# Reading the interface between a minibinder and heme oxygenase

The starting design is a 74-residue, three-helix minibinder that lies against a mostly helical surface of heme oxygenase, the enzyme that degrades heme. Every structure and outcome here comes from computation, and none has been checked by experiment.

Target sequence: MTAPSKSLPLILSELRTATTRQHRVLEKRIPFFTVDLLLYTRLIEAYYGFYRPLENLLFPVATNIPGLDWLMRSKTPSLEADLYALGLDAAAIDAIPLCPFSLQPRSIADVLGVLYVLEGATLGGQSLRNGLYSRLGVDEHTGGRFFSVYGPSTLLMWRGFLACLYEVCDPVERAESVVAAQATFESFENWLERCEVLV

Starting binder: MTEEEKQLAKNYAMLDKVLEKLNEEYGGNAWEPSDVDKEALVAQAQDIIDDNPGISDDDLEKLLAEHVDAYLSF

Folding the sequences together gives this model.
């Protein structure tokens, strides 16, 4: 076979094709380039309200996916640390509204589709880090941990996730992952709109 | 042209080179051209320079290629 030196596995190509428009629409609506510290705090509250209940729903399946190492990937602890650094106390954090998810991811394929969005957001978040840090006067200890959660390991963690994703070979399972990713983007945008943090 | 404008132009040229090489590595069909946000990716080149003062063009190109490859996979 005279193949290129690299190829995009089918699952990754399908996910990208199915979600690129949703990704671009949402990315333009989140005010990463104009946010001040007050709106940034509300954005982190909204993210916490999305990630915490979603990660709780993912946990029962995610902990059993070989090679994923879910405990290293949960973002709720980083968001919570950011909220404390931004001035919230435990009572205020406990009072943050949580996204009311109606369906639980049931399969490994569903969970990997959700994680495609969340792990991709971490990769994208790392690329935004220096601009946010400079403009807001924060770092990974003072409110910006979510945007540097893996730090210098960001590429390693992304490729480790892709290794898990690439085990999804069955066409029905690939379609499940795609649907789950699309639903996650939709839920995230709807939630951020309800939180009034979008432009 | 200011020094910042000169550096930005160099960063765009390097990004185009990186994208061409990655596209060849993927056999010419890895992404749609409209899916590439060059403004976002070129900003990563400047971030690398800022984090690594004195970095050579060859090392910058390698690091940029790693970031672009990862970014384009999402």
């Amino acid at each position: 076979m005279t193949a290129p030196s690299k190829s995009l596995p089918l699952i990754l190509s399908e996910l990208r094709t199915a979600t690129t428009r949703q990704h671009r629409v949402l990315e333009k609506r989140i005010p990463f380039f104009t946010v001040d510290l007050l709106l940034y705090t509300r954005l982190i509250e909204a993210y916490y309200g999305f990630y915490r209940p979603l990660e709780n729903l993912l946990f029962p399946v995610a902990t059993n996916i070989p090679g994923l190492d879910w405990l290293m990937r949960s973002k709720t602890p980083s968001l919570e640390a950011d909220l404390y650094a931004l001035g919230l106390d435990a009572a205020a954090i406990d009072a943050i509204p949580l996204c009311p998810f109606s369906l639980q991811p049931r399969s490994i394929a569903d969970v990997l589709g959700v994680l495609y969005v969340l792990e991709g957001a971490t990769l994208g978040g790392q690329s935004l880090r220096n601009g946010l840090y400079s403009r807001l006067g924060v770092d990974e200890h003072t409110g910006g941990r979510f945007f540097s959660v893996y730090g210098p390991s960001t590429l390693l963690m992304w490729r480790g996730f892709l290794a898990c994703l690439y085990e999804v070979c069955d066409p029905v399972e690939r379609a499940e992952s795609v649907v789950a990713a699309q639903a996650t983007f939709e839920s995230f945008e709807n939630w951020l709109e309800r939180c009034e943090v979008l432009v | 042209m200011t020094e910042e404008e000169k550096q930005l132009a160099k960063n765009y040229a390097m990004l185009d080179k990186v994208l061409e090489k990655l596209n060849e590595e993927y056999g010419g069909n890895a992404w749609e051209p409209s899916d590439v946000d060059k403004e976002a990716l070129v900003a990563q080149a400047q971030d690398i320079i800022d984090d690594n003062p004195g970095i050579s063009d060859d090392d910058l190109e390698k690091l940029l290629a790693e970031h672009v490859d990862a970014y384009l996979s999402f």

Binder residues E25 and Y26 in helix 1, with D69 in helix 3, hold the target loop from S5 to L8. Helix 2 reaches target R24 and S127, while the binder's last residue, F74, nestles among target H23, Y116, G120, W158 and F185. Below, residues belong to the binder unless marked as the target's.

## Helix 2 and the target's polar surface

D35 in helix 2 forms a salt bridge with target R24. Is D35K a predicted improvement over the starting design? No, it is on par, and the start remains the current lead. Lysine rests against target R24 without the bridge, suggesting that this charge pair contributes little.

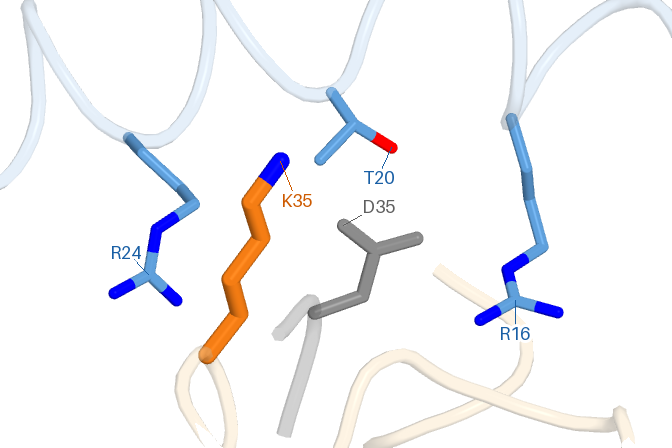
D35K is shown with target R16, T20 and R24, with the old side chain gray, the new one orange and target residues blue. These views use one predicted model apiece and draw its polar contacts as dashes; some don't hold up in repeat predictions, and the text doesn't count them.

Nearby D37 has no lasting contact with the target. What would you expect D37Q to do to binding? It is predicted to strengthen it, and the variant becomes the current lead. Q37 only grazes target H23, R24 and E27, but the E32 backbone gains a hydrogen bond to target R24, and S34 and V36 engage target E27, while a few contacts elsewhere lapse. Removing a negative charge may help this stretch settle beside the target glutamate.

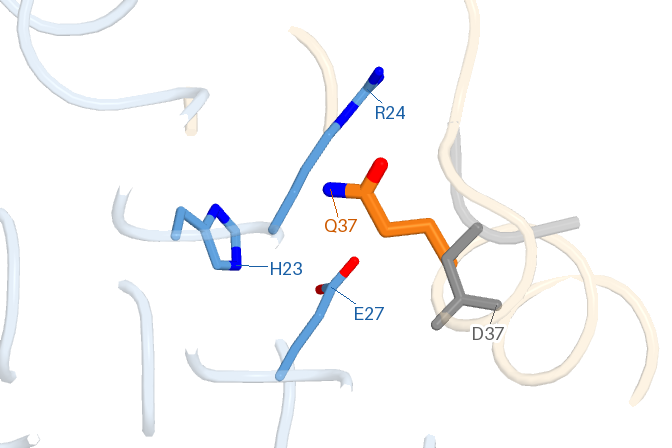
D37Q is shown with target H23, R24 and E27, with the old binder laid onto the new pose.

Further along helix 2, D47 forms a salt bridge with target R129 and a hydrogen bond with target N130. Does D47N weaken or strengthen the modelled association? It strengthens it greatly and is carried forward. Asparagine gives up the bridge, keeps target N130 and bonds to the backbone of target Q126 and S127. Q37 also gains a hydrogen bond to target R24. A neutral side chain probably sits more comfortably than a carboxylate near backbone carbonyls.

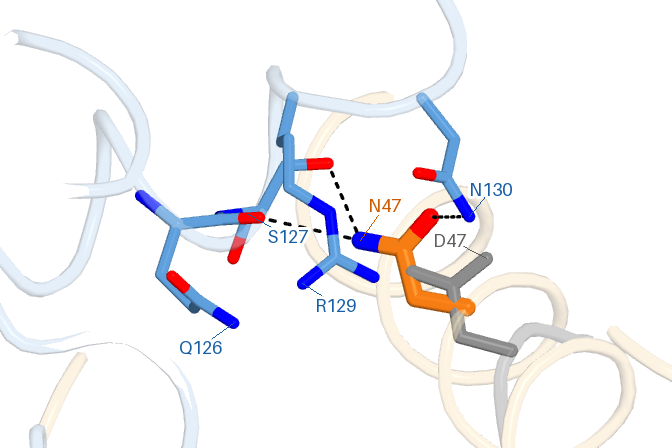
D47N is shown with target Q126, S127, R129 and N130.

## Polar side chains on helices 2 and 3

D69 in helix 3 pairs with the positive charge of target K6. Would D69I be worth keeping? No, predicted binding declines. Isoleucine finds no stable partner, and Y26 loses touch with target L8. The missing salt bridge is the likely cost.

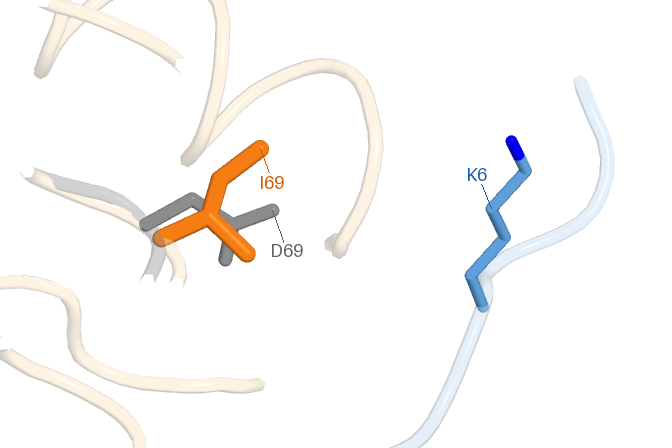
D69I is shown with target K6.

N47 hydrogen-bonds to target N130 and the backbone of target Q126 and S127. Is it fair to say that N47Y outperforms the current lead? No, it is predicted to underperform by a wide margin. Tyrosine makes its own hydrogen bonds, to target Q126 and R129, but its ring may be too bulky where the helices meet.

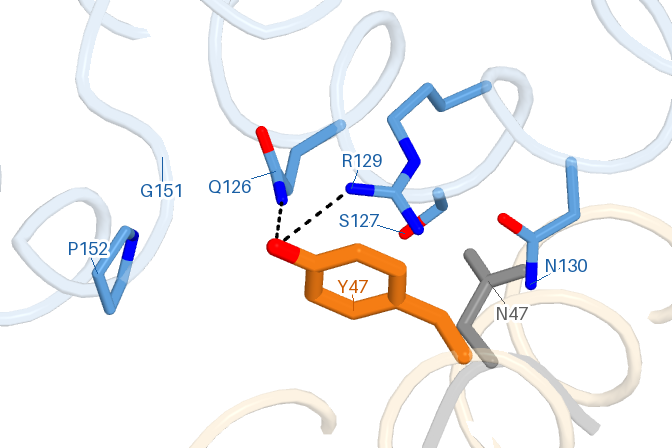
N47Y is shown with target Q126, S127, R129, N130, G151 and P152.

Q37 hydrogen-bonds to target R24 and lies against target E27. Is Q37I a gain-of-affinity replacement? No, it reduces predicted affinity. Isoleucine still touches target E27, but the bond to target R24 disappears, as do hydrogen bonds made by E32 and S34. A branched, nonpolar side chain seems to suit this polar patch poorly.

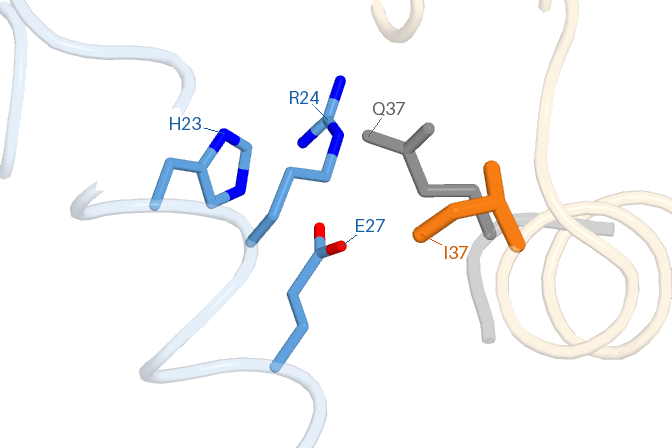
Q37I is shown with target H23, R24 and E27.

S73, at the end of helix 3, only brushes target L8, L12, R16 and Y116. Does S73F improve on the current lead? No, it is a step backward in predicted binding. The ring reaches target L8, L12, W158 and L162, yet Y26 loses target L8 and Q37 loses its contacts. Making room for the ring may shift the binder at the expense of other sites.

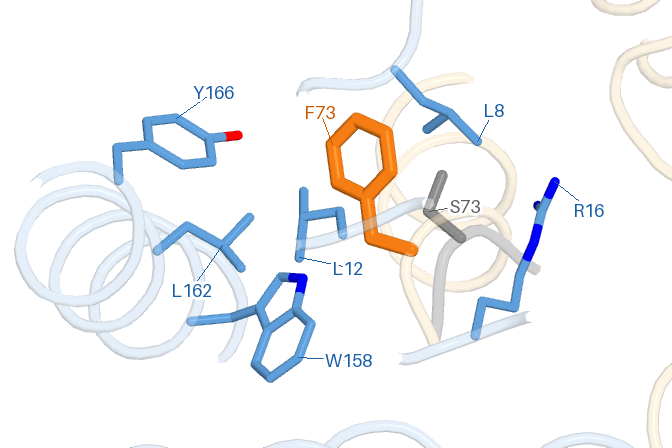
S73F is shown with target L8, L12, R16, W158, L162 and Y166.

## Around target R24, E27 and F33

A40 in helix 2 scarcely reaches target F33 and S127. What, if anything, should A40I do to binding? It is predicted to strengthen it, and it joins D37Q and D47N in the current lead. Isoleucine fits against target E27 and F33, probably filling space that alanine leaves open. Q44, H67 and Y71 gain hydrogen bonds to the target, although S34 loses one and E66 loses a salt bridge with target R159.

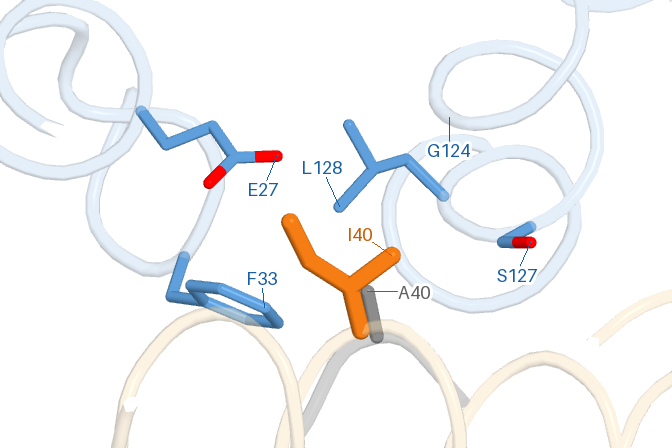
A40I is shown with target E27, F33, G124, S127 and L128.

Next door, E39 leans on target F33. Does E39K tighten or loosen the modelled association? It does neither, so E39 stays. Lysine touches the same ring, suggesting that the contact depends on the side chain's carbon stem more than on its charge.

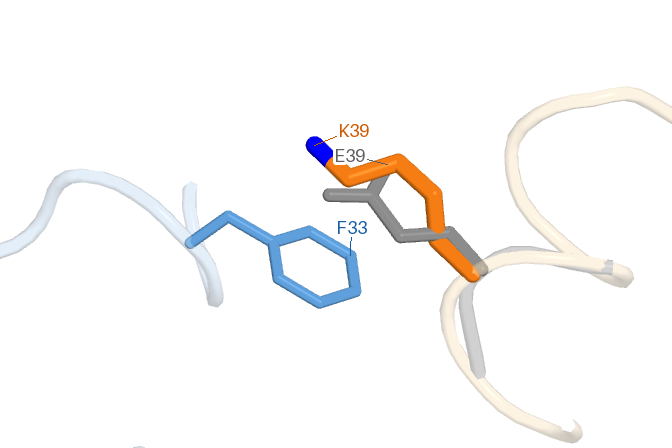
E39K is shown with target F33.

A43, a helical turn further on, makes only glancing contact with target S127. Would A43H be worth adopting? Not especially, as predicted binding barely changes. Histidine reaches target F33, but perhaps adds little where E39 and I40 already meet that ring.

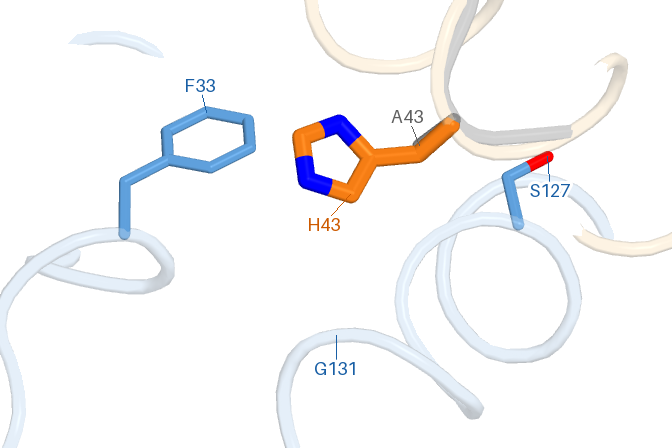
A43H is shown with target F33, S127 and G131.

In the current lead, Q37 touches and hydrogen-bonds to target E27. Would reverting it with Q37D give a better binder? No, predicted performance is on par, and Q37 stays. Aspartate puts a like charge close to target E27, so the contacts do not explain this tolerance. Glutamine's earlier advantage may matter less once N47 and I40 are present.

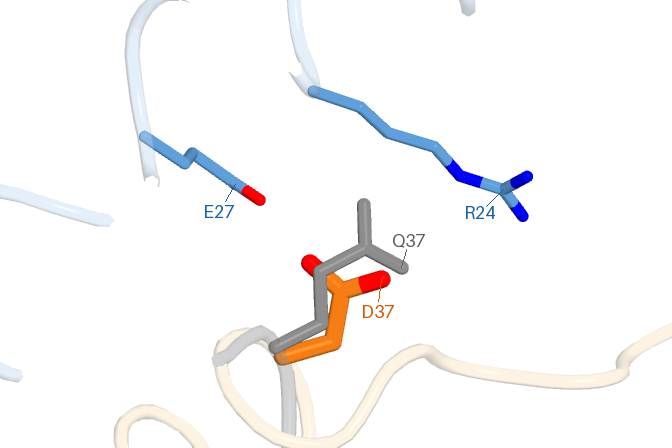
Q37D is shown with target R24 and E27.

S34, in the loop before helix 2, now just skims target R24. Does S34G raise affinity? No, computed affinity is essentially unchanged. Glycine makes the same faint contact, so the serine hydroxyl appears dispensable here.

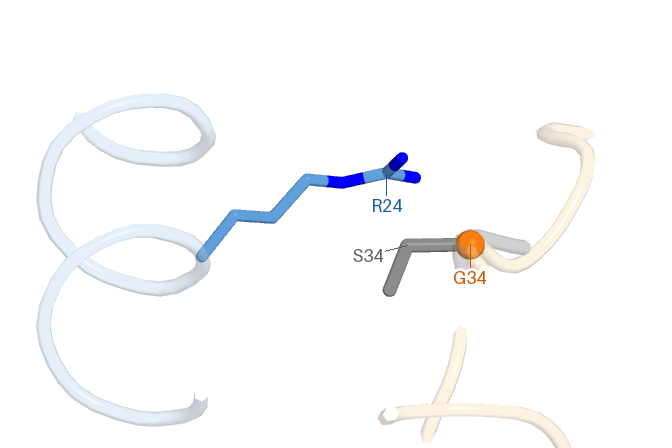
S34G is shown with target R24.

## Helix 2 and the binder's C-terminal end

N47 still bonds to target N130 and the backbone of target Q126 and S127. With I40 in place, is N47D an improvement? No, it is a large step backward in predicted binding. Aspartate regains the salt bridge with target R129 but loses the backbone bonds, while D50 lets go of target N130 and H67 of target L123. The bridge apparently cannot offset the cost of placing a charge here.

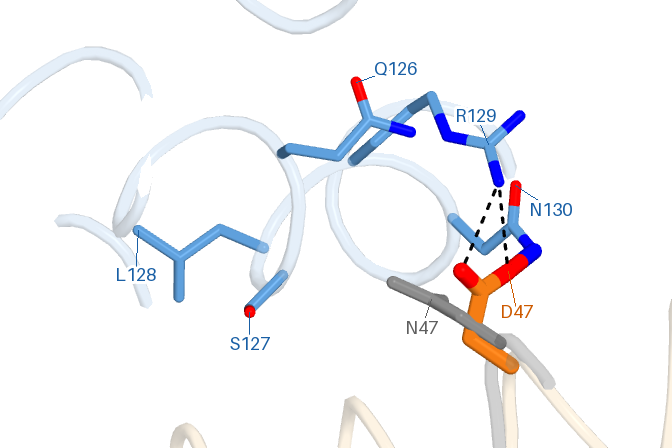
N47D is shown with target Q126, S127, L128, R129 and N130.

The terminal F74 sits among target H23, Y116, V117, G120, W158 and F185. How would you expect F74I to affect binding? The prediction is hardly at all, and F74 stays. Isoleucine loses target V117 and F185 but keeps the others, adds target L123 and bonds through its backbone to target H23. The pocket seems to accept hydrophobic bulk without requiring a ring.

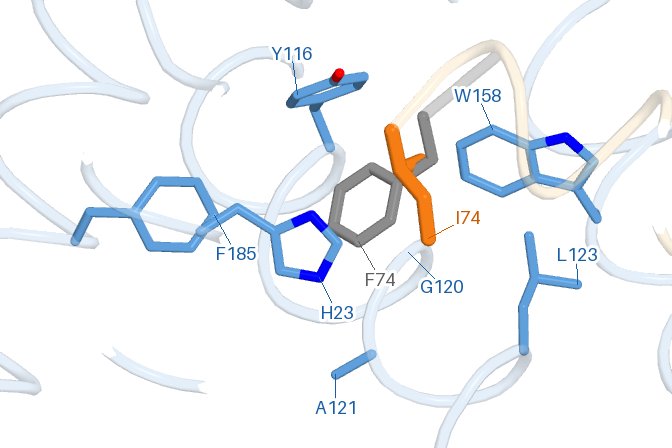
F74I is shown with target H23, Y116, G120, A121, L123, W158 and F185.

D69 retains its salt bridge with target K6. Does D69E weaken or strengthen the predicted association? It does neither. The longer glutamate preserves the bridge, which, set beside D69I, suggests that charge matters more than length.

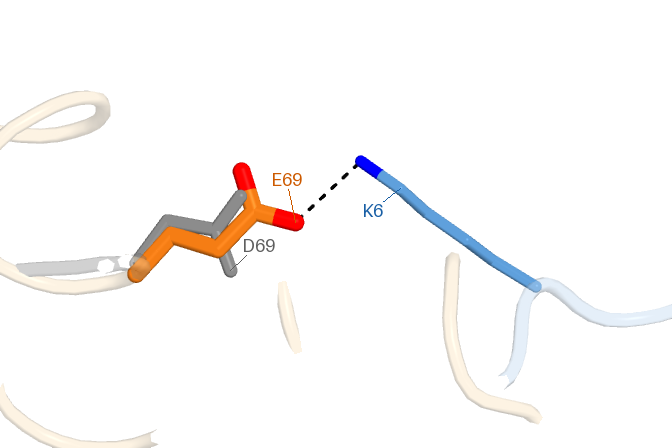
D69E is shown with target K6.

Back on helix 2, E39 rests against target F33. Would E39R earn a place in the current lead? Not really, as modelled binding stays about level. Arginine keeps the contact just as lysine does, again implying that a long side chain of either charge will serve.

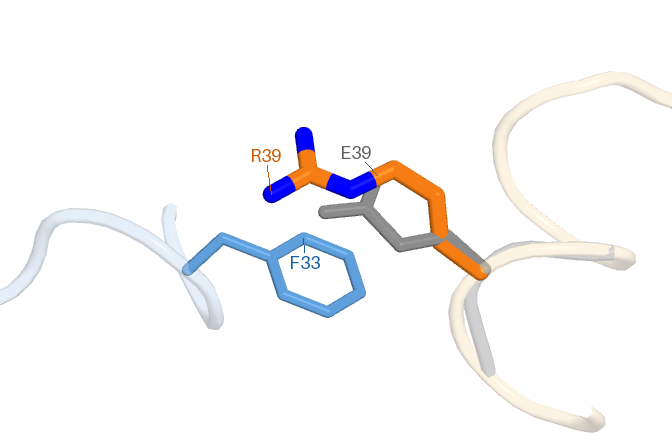
E39R is shown with target F33.

S73 now lies against target L8. Can S73N be said to outperform the current lead? No, the two are predicted to bind about equally. Asparagine keeps that contact, with some reshuffling around W31 and F74. A modest polar side chain seems easier to accommodate here than phenylalanine.

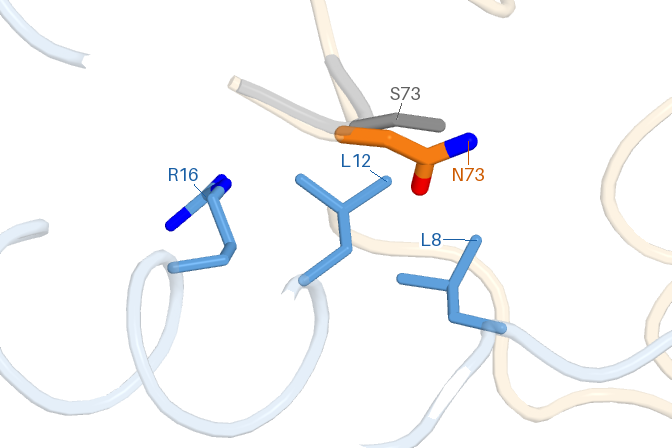
S73N is shown with target L8, L12 and R16.

The N47 amide links helix 2 to target Q126, S127 and N130. Does N47S bring a gain in affinity? No, predicted affinity is about the same, and N47 stays. Serine touches target N130 without asparagine's hydrogen bonds. Given the aspartate and tyrosine results, being compact and uncharged probably matters more than making those bonds.

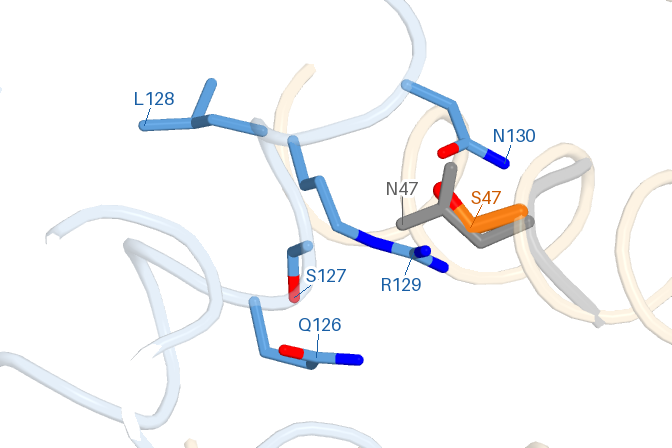
N47S is shown with target Q126, S127, L128, R129 and N130.

## The interface as a whole

The best design overall carries D37Q, A40I and D47N. It is predicted to bind far better than the start, and its interface is modelled with confidence.

Final binder: MTEEEKQLAKNYAMLDKVLEKLNEEYGGNAWEPSDVQKEILVAQAQNIIDDNPGISDDDLEKLLAEHVDAYLSF

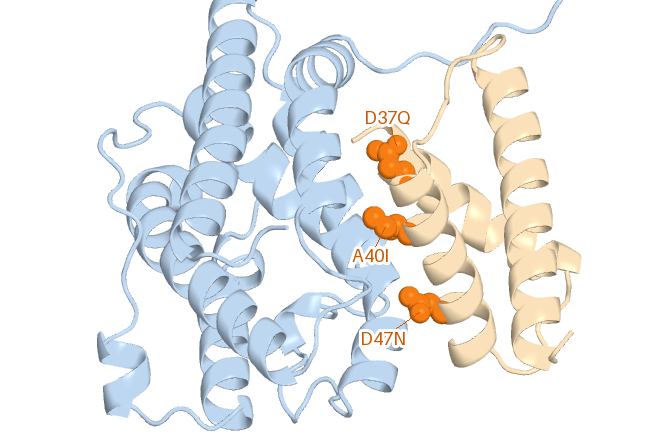
The final complex is shown with the target pale blue, the binder pale orange and the side chains that differ from the start as orange spheres.

Along helix 2, the predictions most strongly favor a compact, neutral residue at position 47, either asparagine or serine, facing target Q126 to N130. They also favor isoleucine over alanine at 40, beside target F33, and a polar residue at 37, where glutamine helps in one setting and aspartate matches it in another. Toward the C terminus, they favor an acidic residue at 69 for target K6 and a small polar one at 73, while either phenylalanine or isoleucine at 74 suits the pocket by target Y116 and W158.

Positions 34, 35, 39 and 43 tolerate the replacements tried. The predictions argue against aspartate or tyrosine at 47, isoleucine at 37 or 69, and phenylalanine at 73, even where these bring new contacts of their own.